How does a binder grip a surface where charged and greasy side chains lie side by side? Burying a carboxylate costs it its water, so it needs a polar partner, while the leucines and phenylalanines nearby are best covered by hydrocarbon. That was the problem posed by this site on a carrier domain-containing protein from an unclassified Cellvibrio. The structures and binding effects here may be plausible, but they were computed, not measured.

The target sequence was: MSDANVLTPINNRVQPDSVDGVSQRIFFHLKKRIDADYPDFTEPLRSDMSFDYIGLDSVSRVELVTDLANDFGIKLDPTAAYDFVTIGSLAEFVWSEISGTTLDLKKALGV

The starting nanobody was: DVQLQASGGGSVQAGGSLRLSCVASQNIDSEDAFGWYRQVPGSQRERVALIVDDDTKYAGSVEGRFTISRDNAKNSIYLQMNNLKPEDSAVYYCRAFTYGFYWGQGTQVTVSS

The two are predicted to dock like this:
Amino acid sequence: MSDANVLTPINNRVQPDSVDGVSQRIFFHLKKRIDADYPDFTEPLRSDMSFDYIGLDSVSRVELVTDLANDFGIKLDPTAAYDFVTIGSLAEFVWSEISGTTLDLKKALGV
Amino acid sequence: DVQLQASGGGSVQAGGSLRLSCVASQNIDSEDAFGWYRQVPGSQRERVALIVDDDTKYAGSVEGRFTISRDNAKNSIYLQMNNLKPEDSAVYYCRAFTYGFYWGQGTQVTVSS
Repeated sequence: MSDANVLTPINNRVQPDSVDGVSQRIFFHLKKRIDADYPDFTEPLRSDMSFDYIGLDSVSRVELVTDLANDFGIKLDPTAAYDFVTIGSLAEFVWSEISGTTLDLKKALGV
Repeated sequence: DVQLQASGGGSVQAGGSLRLSCVASQNIDSEDAFGWYRQVPGSQRERVALIVDDDTKYAGSVEGRFTISRDNAKNSIYLQMNNLKPEDSAVYYCRAFTYGFYWGQGTQVTVSS
């Protein structure tokens, strides 16, 4: 999907080659939503931030996962952001789905 | 795929205890990750307790009061809830991760002041 980001050009329309690439796509989608719906949240996004800390509601979590599924051409459980509750852990999950690699569940779930 | 059935909910006075049970449809002794979640109508689902292998993690609001455990011989995962508070009232769900992302059926917990 071509990006309509009014703030920063994004060159993440290609498939990612790492967990970090997925994180950057999550940052892109979250930044759009934060700018539109959460203007008081002004911190730079980090992989260790939780969706609760950002204040992302249930609709926004589902939409984020749906955007990622559409971007990468994969199927994702739309409730994944309730299992993988930080940007980094969601990125690890999504990367495992793109790449077919084994997800380290202990790390991804924060146990 | 793992099918889970949660039970053990009910009504209890504040300060009381309940033990929730989650019976799996498959043998769980080779499976690594399970969890309990809760949801109040109109609110987001909250992770309450996770067990991965022998390691556990709890939401800060329940740490020290709730204990997740597993009993492979009974094909079961448990949530022991002690010193219950009215804010613990919710529908509780169990979940297995290794076999896919299937929610167990919910069981209602109601804590009266």

Numbering ran sequentially along each chain, without an antibody scheme. In the starting model, the binder's CDR3 set Arg95 against target Asp77 and Asp83, with Phe97 and Phe101 on hydrophobic residues. CDR2 met the target's C-terminal end, and framework residues Tyr37, Gln44 and Arg47 added hydrogen bonds. Each candidate was compared with its parent, the best design up to that point.

The first candidate, Lys57His in CDR2, was predicted to bind worse. The lysine had lain against target Gly110 and Val111 and hydrogen-bonded to the Gly110 backbone. With histidine, the complex could not be modelled reliably, perhaps because a short, rigid side chain lacked the reach.

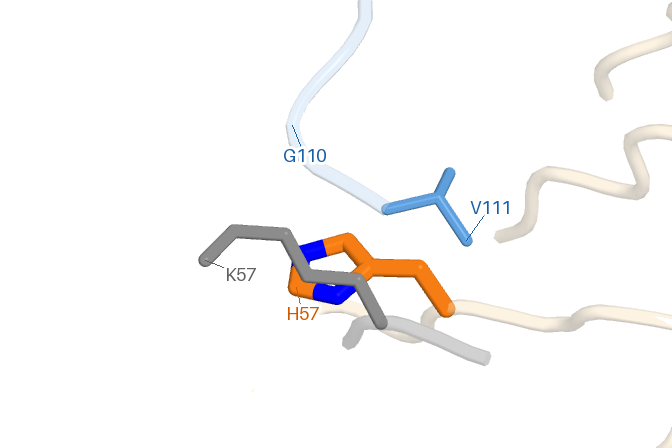
Lys57His beside target Gly110 and Val111, with the old side chain gray, the new one orange and target residues blue. Throughout, dashed lines are the polar contacts of just the one model drawn; the description keeps to bonds found in a majority of the models.

Glu31Asp, in CDR1, was expected to help, and this candidate became the parent. Neither acid kept a steady contact with the target, and elsewhere binder Gln44 lost its packing against target Ser58. The contacts did not explain the gain.

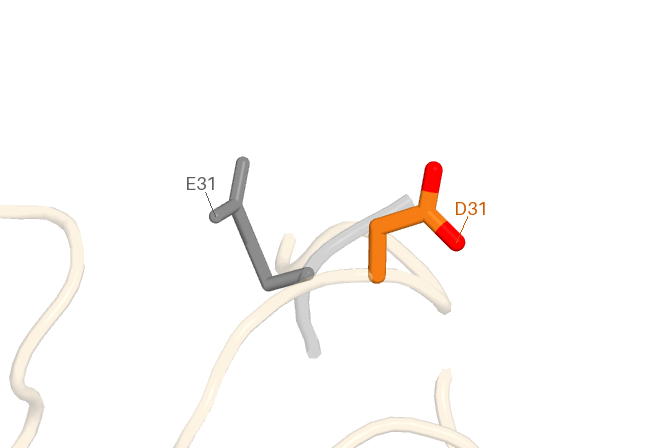
Glu31Asp, with no target residue near enough to draw.

With Phe101Gln in CDR3, predicted binding was reduced. In the parent, the ring rested against target Phe84 and Phe93, whereas the candidate had no dependable placement. A polar amide was presumably a poor partner for those aromatic side chains.

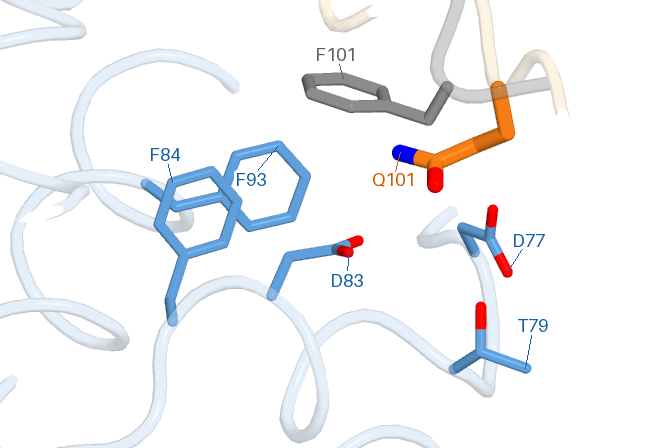
Phe101Gln laid onto the parent's pose, with target Asp77, Thr79, Asp83, Phe84 and Phe93.

Arg95His, also in CDR3, was predicted to be deleterious. Arginine had formed salt bridges with target Asp77 and Asp83, and without it the binding geometry became uncertain. Histidine, shorter and mostly uncharged at neutral pH, probably could not serve both carboxylates.

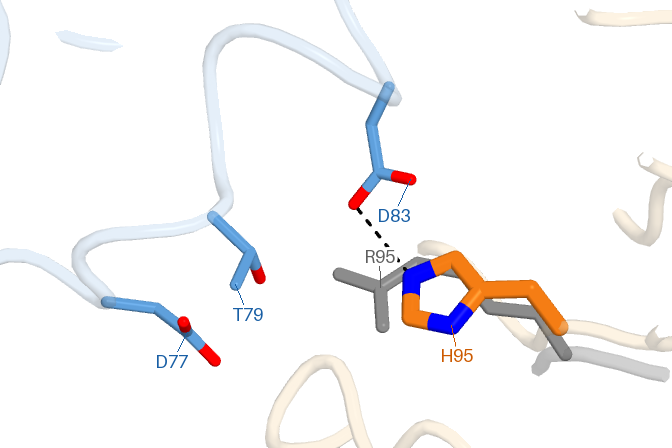
Arg95His with target Asp77, Thr79 and Asp83.

Further along the loop, Phe97Gly was expected to hurt badly. The ring had covered target Asp83 and Leu109, and the glycine candidate gave no convincing complex. Removing the side chain likely left a hollow in the interface and may also have loosened the loop.

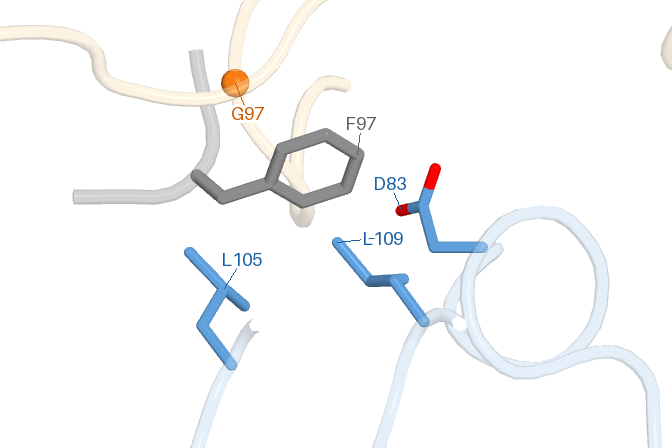
Phe97Gly with target Asp83, Leu105 and Leu109.

Thr56Val, in CDR2, left predicted binding essentially unchanged, so the parent stayed. Both side chains only grazed target Val111. Exchanging a hydroxyl for a methyl group apparently mattered little at so peripheral a position.

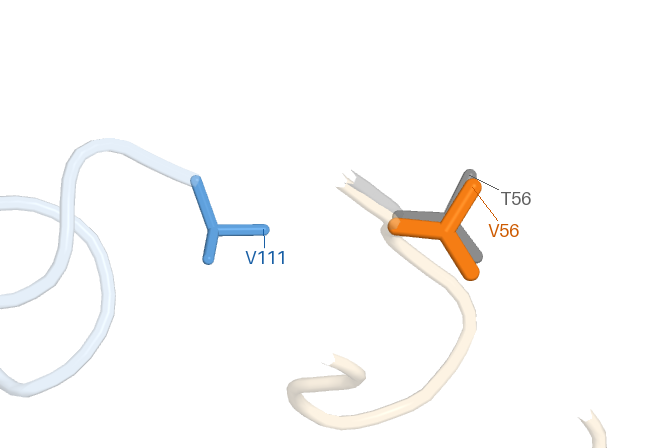
Thr56Val beside target Val111.

The Phe101Asn candidate was predicted to bind far worse. No well-defined interface replaced the packing against target Phe84 and Phe93. Asparagine shared glutamine's polarity but offered even less hydrocarbon, which may explain its larger penalty.

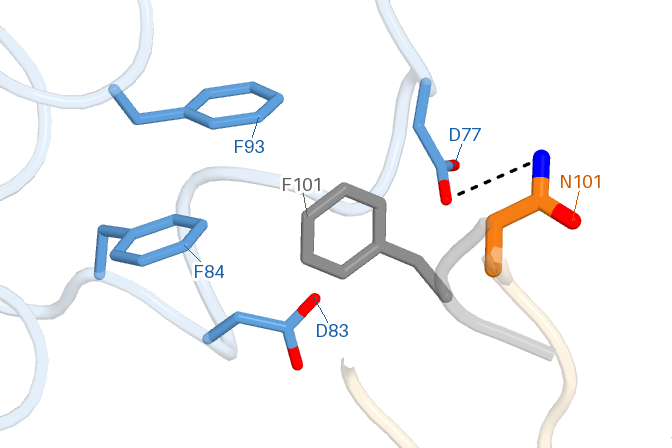
Phe101Asn with target Asp77, Asp83, Phe84 and Phe93.

Phe97Tyr was predicted to be harmful. It kept the ring that had lain on target Asp83 and Leu109, yet the binder's position became unclear. The added hydroxyl may have been crowded, or buried without a partner, though the cost was smaller than that of removing the ring.

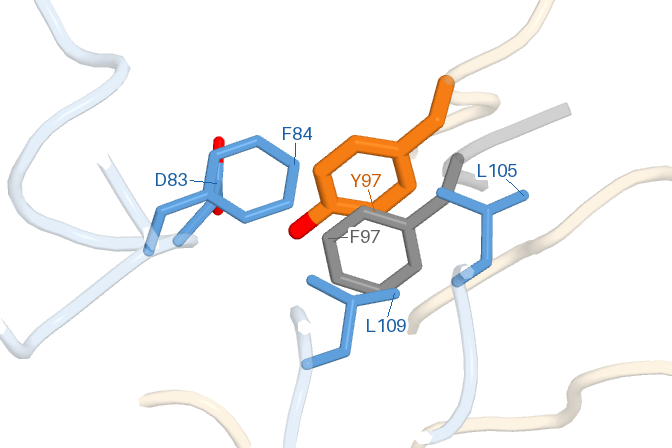
Phe97Tyr with target Asp83, Phe84, Leu105 and Leu109.

Back in CDR2, Lys57Phe was expected to hurt. Phenylalanine could not donate lysine's hydrogen bond to target Gly110, and no reliable model emerged to show new packing on Val111. Together with the histidine result, this suggested that a flexible, positively charged chain suited the target's C-terminus better than a ring.

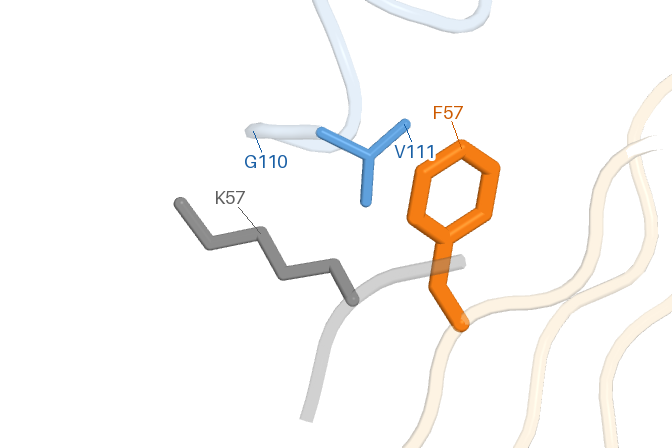
Lys57Phe beside target Gly110 and Val111.

With Phe101Leu, predicted binding was greatly improved, and the substitution was carried forward alongside Glu31Asp. Leucine kept the contact with target Phe93 and exchanged Phe84 for Asp77. Elsewhere, binder Gln44 regained target Ser58, and binder Arg47 settled against target Asp83. Given the two amides, the position seemed to need hydrophobicity more than aromaticity, and the smaller, branched side chain may have let the surfaces fit more closely.

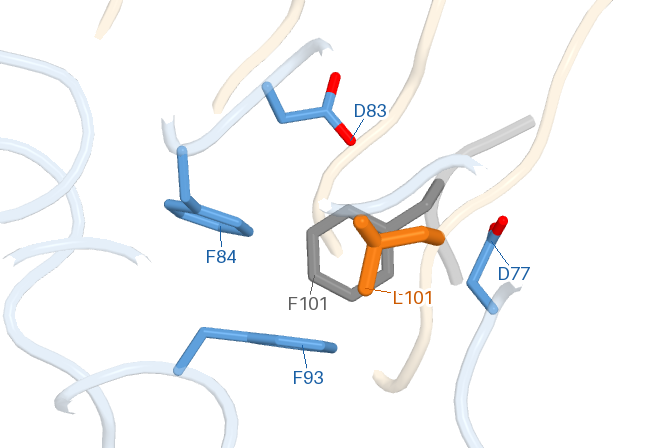
Phe101Leu with target Asp77, Asp83, Phe84 and Phe93.

Val52Tyr, in CDR2, was predicted to be strongly deleterious. Like valine, tyrosine touched target Lys106 and Val111. Binder Leu50 gained a contact with target Leu109, while binder Arg47 lost its packing on target Asp83. The bulky ring may have shifted the binder, although these modest changes did not account for so large a loss.

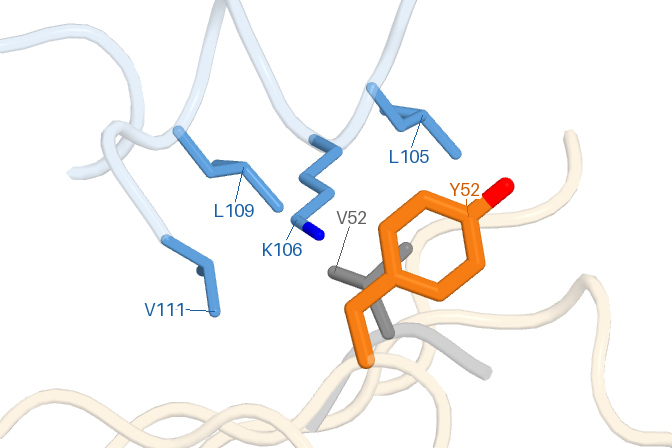
Val52Tyr with target Leu105, Lys106, Leu109 and Val111.

Nearby, Leu50Gly sharply reduced predicted binding. Leucine had leaned on target Val111, and with glycine the model settled on no clear arrangement. The substitution probably stripped away nonpolar surface that supported the target's tail.

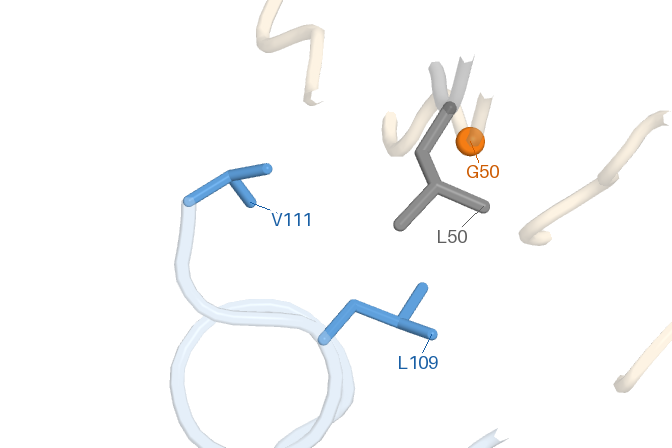
Leu50Gly with target Leu109 and Val111.

Phe97Glu was predicted to be very harmful. In this parent, the ring contacted target Asp83, Phe84, Leu105 and Leu109, while the candidate could not be placed with confidence. A carboxylate there would likely have been stranded among hydrophobic groups and repelled by the target's aspartate.

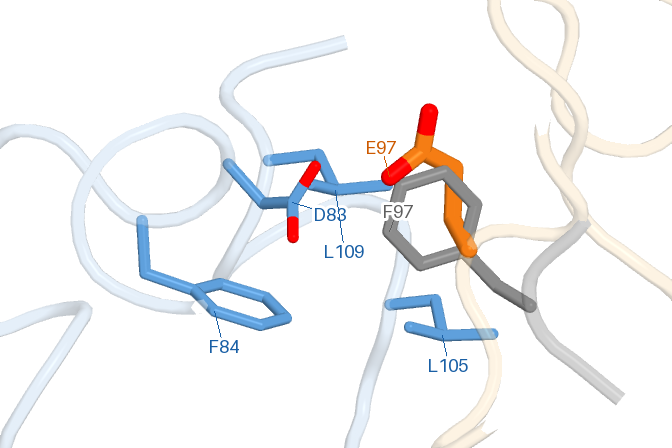
Phe97Glu laid onto the parent's pose, with target Asp83, Phe84, Leu105 and Leu109.

The Val52Leu candidate was predicted to bind much worse. Valine had fitted against target Lys106 and Val111, but leucine, only one carbon larger, yielded no trustworthy complex. Taken with tyrosine, this pointed to limited room, or to a preference for valine's branching close to the backbone.

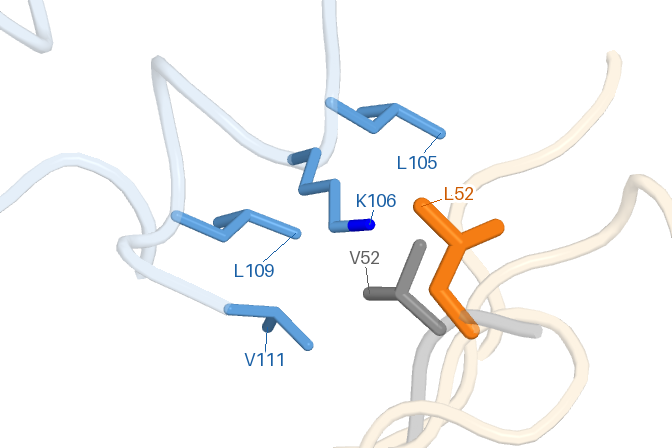
Val52Leu with target Leu105, Lys106, Leu109 and Val111.

Ala33Gly, in CDR1, was predicted to be highly beneficial, and this candidate became the parent. Alanine had pressed on target Leu105, which glycine only brushed. Binder Val52 now reached that leucine and binder Arg47 packed against target Val85, while binder Gln44 lost its hydrogen bond to the target Leu56 backbone and its contact with Asp57. Removing a methyl group may have let the target's helix sit more comfortably against CDR2.

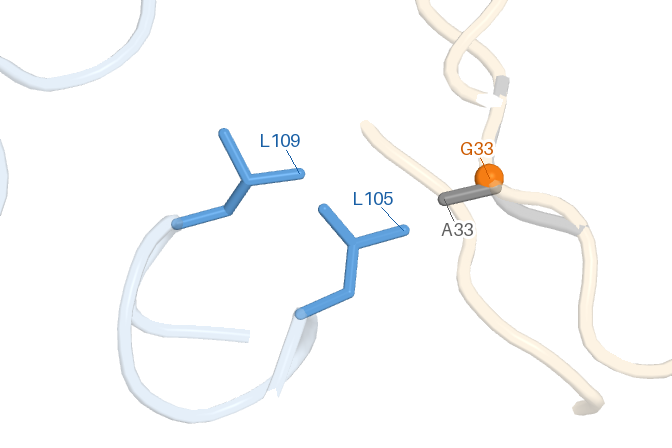
Ala33Gly with target Leu105 and Leu109.

Arg95Ser was expected to hurt severely. In the parent, arginine paired with target Asp77 and Asp83 and also hydrogen-bonded to Thr79. The serine candidate's binding mode was unresolved, plausibly because a small, neutral side chain left both acids uncompensated.

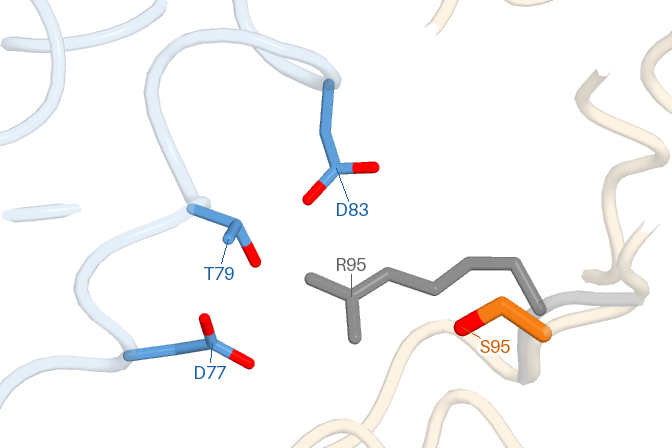
Arg95Ser laid onto the parent's pose, with target Asp77, Thr79 and Asp83.

The best design overall thus carried Glu31Asp/Ala33Gly/Phe101Leu. It had a confidently modelled interface and was predicted to bind far better than the starting nanobody.

Its sequence was: DVQLQASGGGSVQAGGSLRLSCVASQNIDSDDGFGWYRQVPGSQRERVALIVDDDTKYAGSVEGRFTISRDNAKNSIYLQMNNLKPEDSAVYYCRAFTYGLYWGQGTQVTVSS

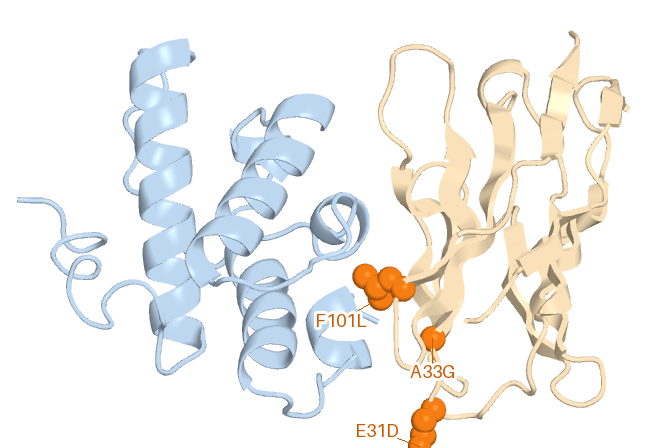
The whole final complex, with the target pale blue, the binder pale orange and the side chains that differ from the start as orange spheres.

So what did this target want from a binder? In CDR3, the predictions favored a long, positively charged arginine at 95 for target Asp77 and Asp83, a plain phenyl ring at 97 for the patch around target Leu109, and an aliphatic leucine at 101 against target Phe93. Along the target's C-terminal end, they favored the binder's nonpolar Leu50, compact Val52 and flexible Lys57, with glycine at 33 beside target Leu105. Aspartate was preferred at binder position 31 for no evident reason. The modelled interface also included hydrogen bonds from framework Tyr37, Gln44, Arg47 and Trp103 and a salt bridge from binder Asp55 to target Lys106, though no substitution tested them.

The predictions argued against shorter, neutral residues at binder position 95, polar groups at 97 or 101, glycine at 50 or 97, extra bulk at 52 and rings at 57. On the whole, they favored meeting the target's acidic pair with positive charge, and its hydrophobic patches with nonpolar side chains sized to fit.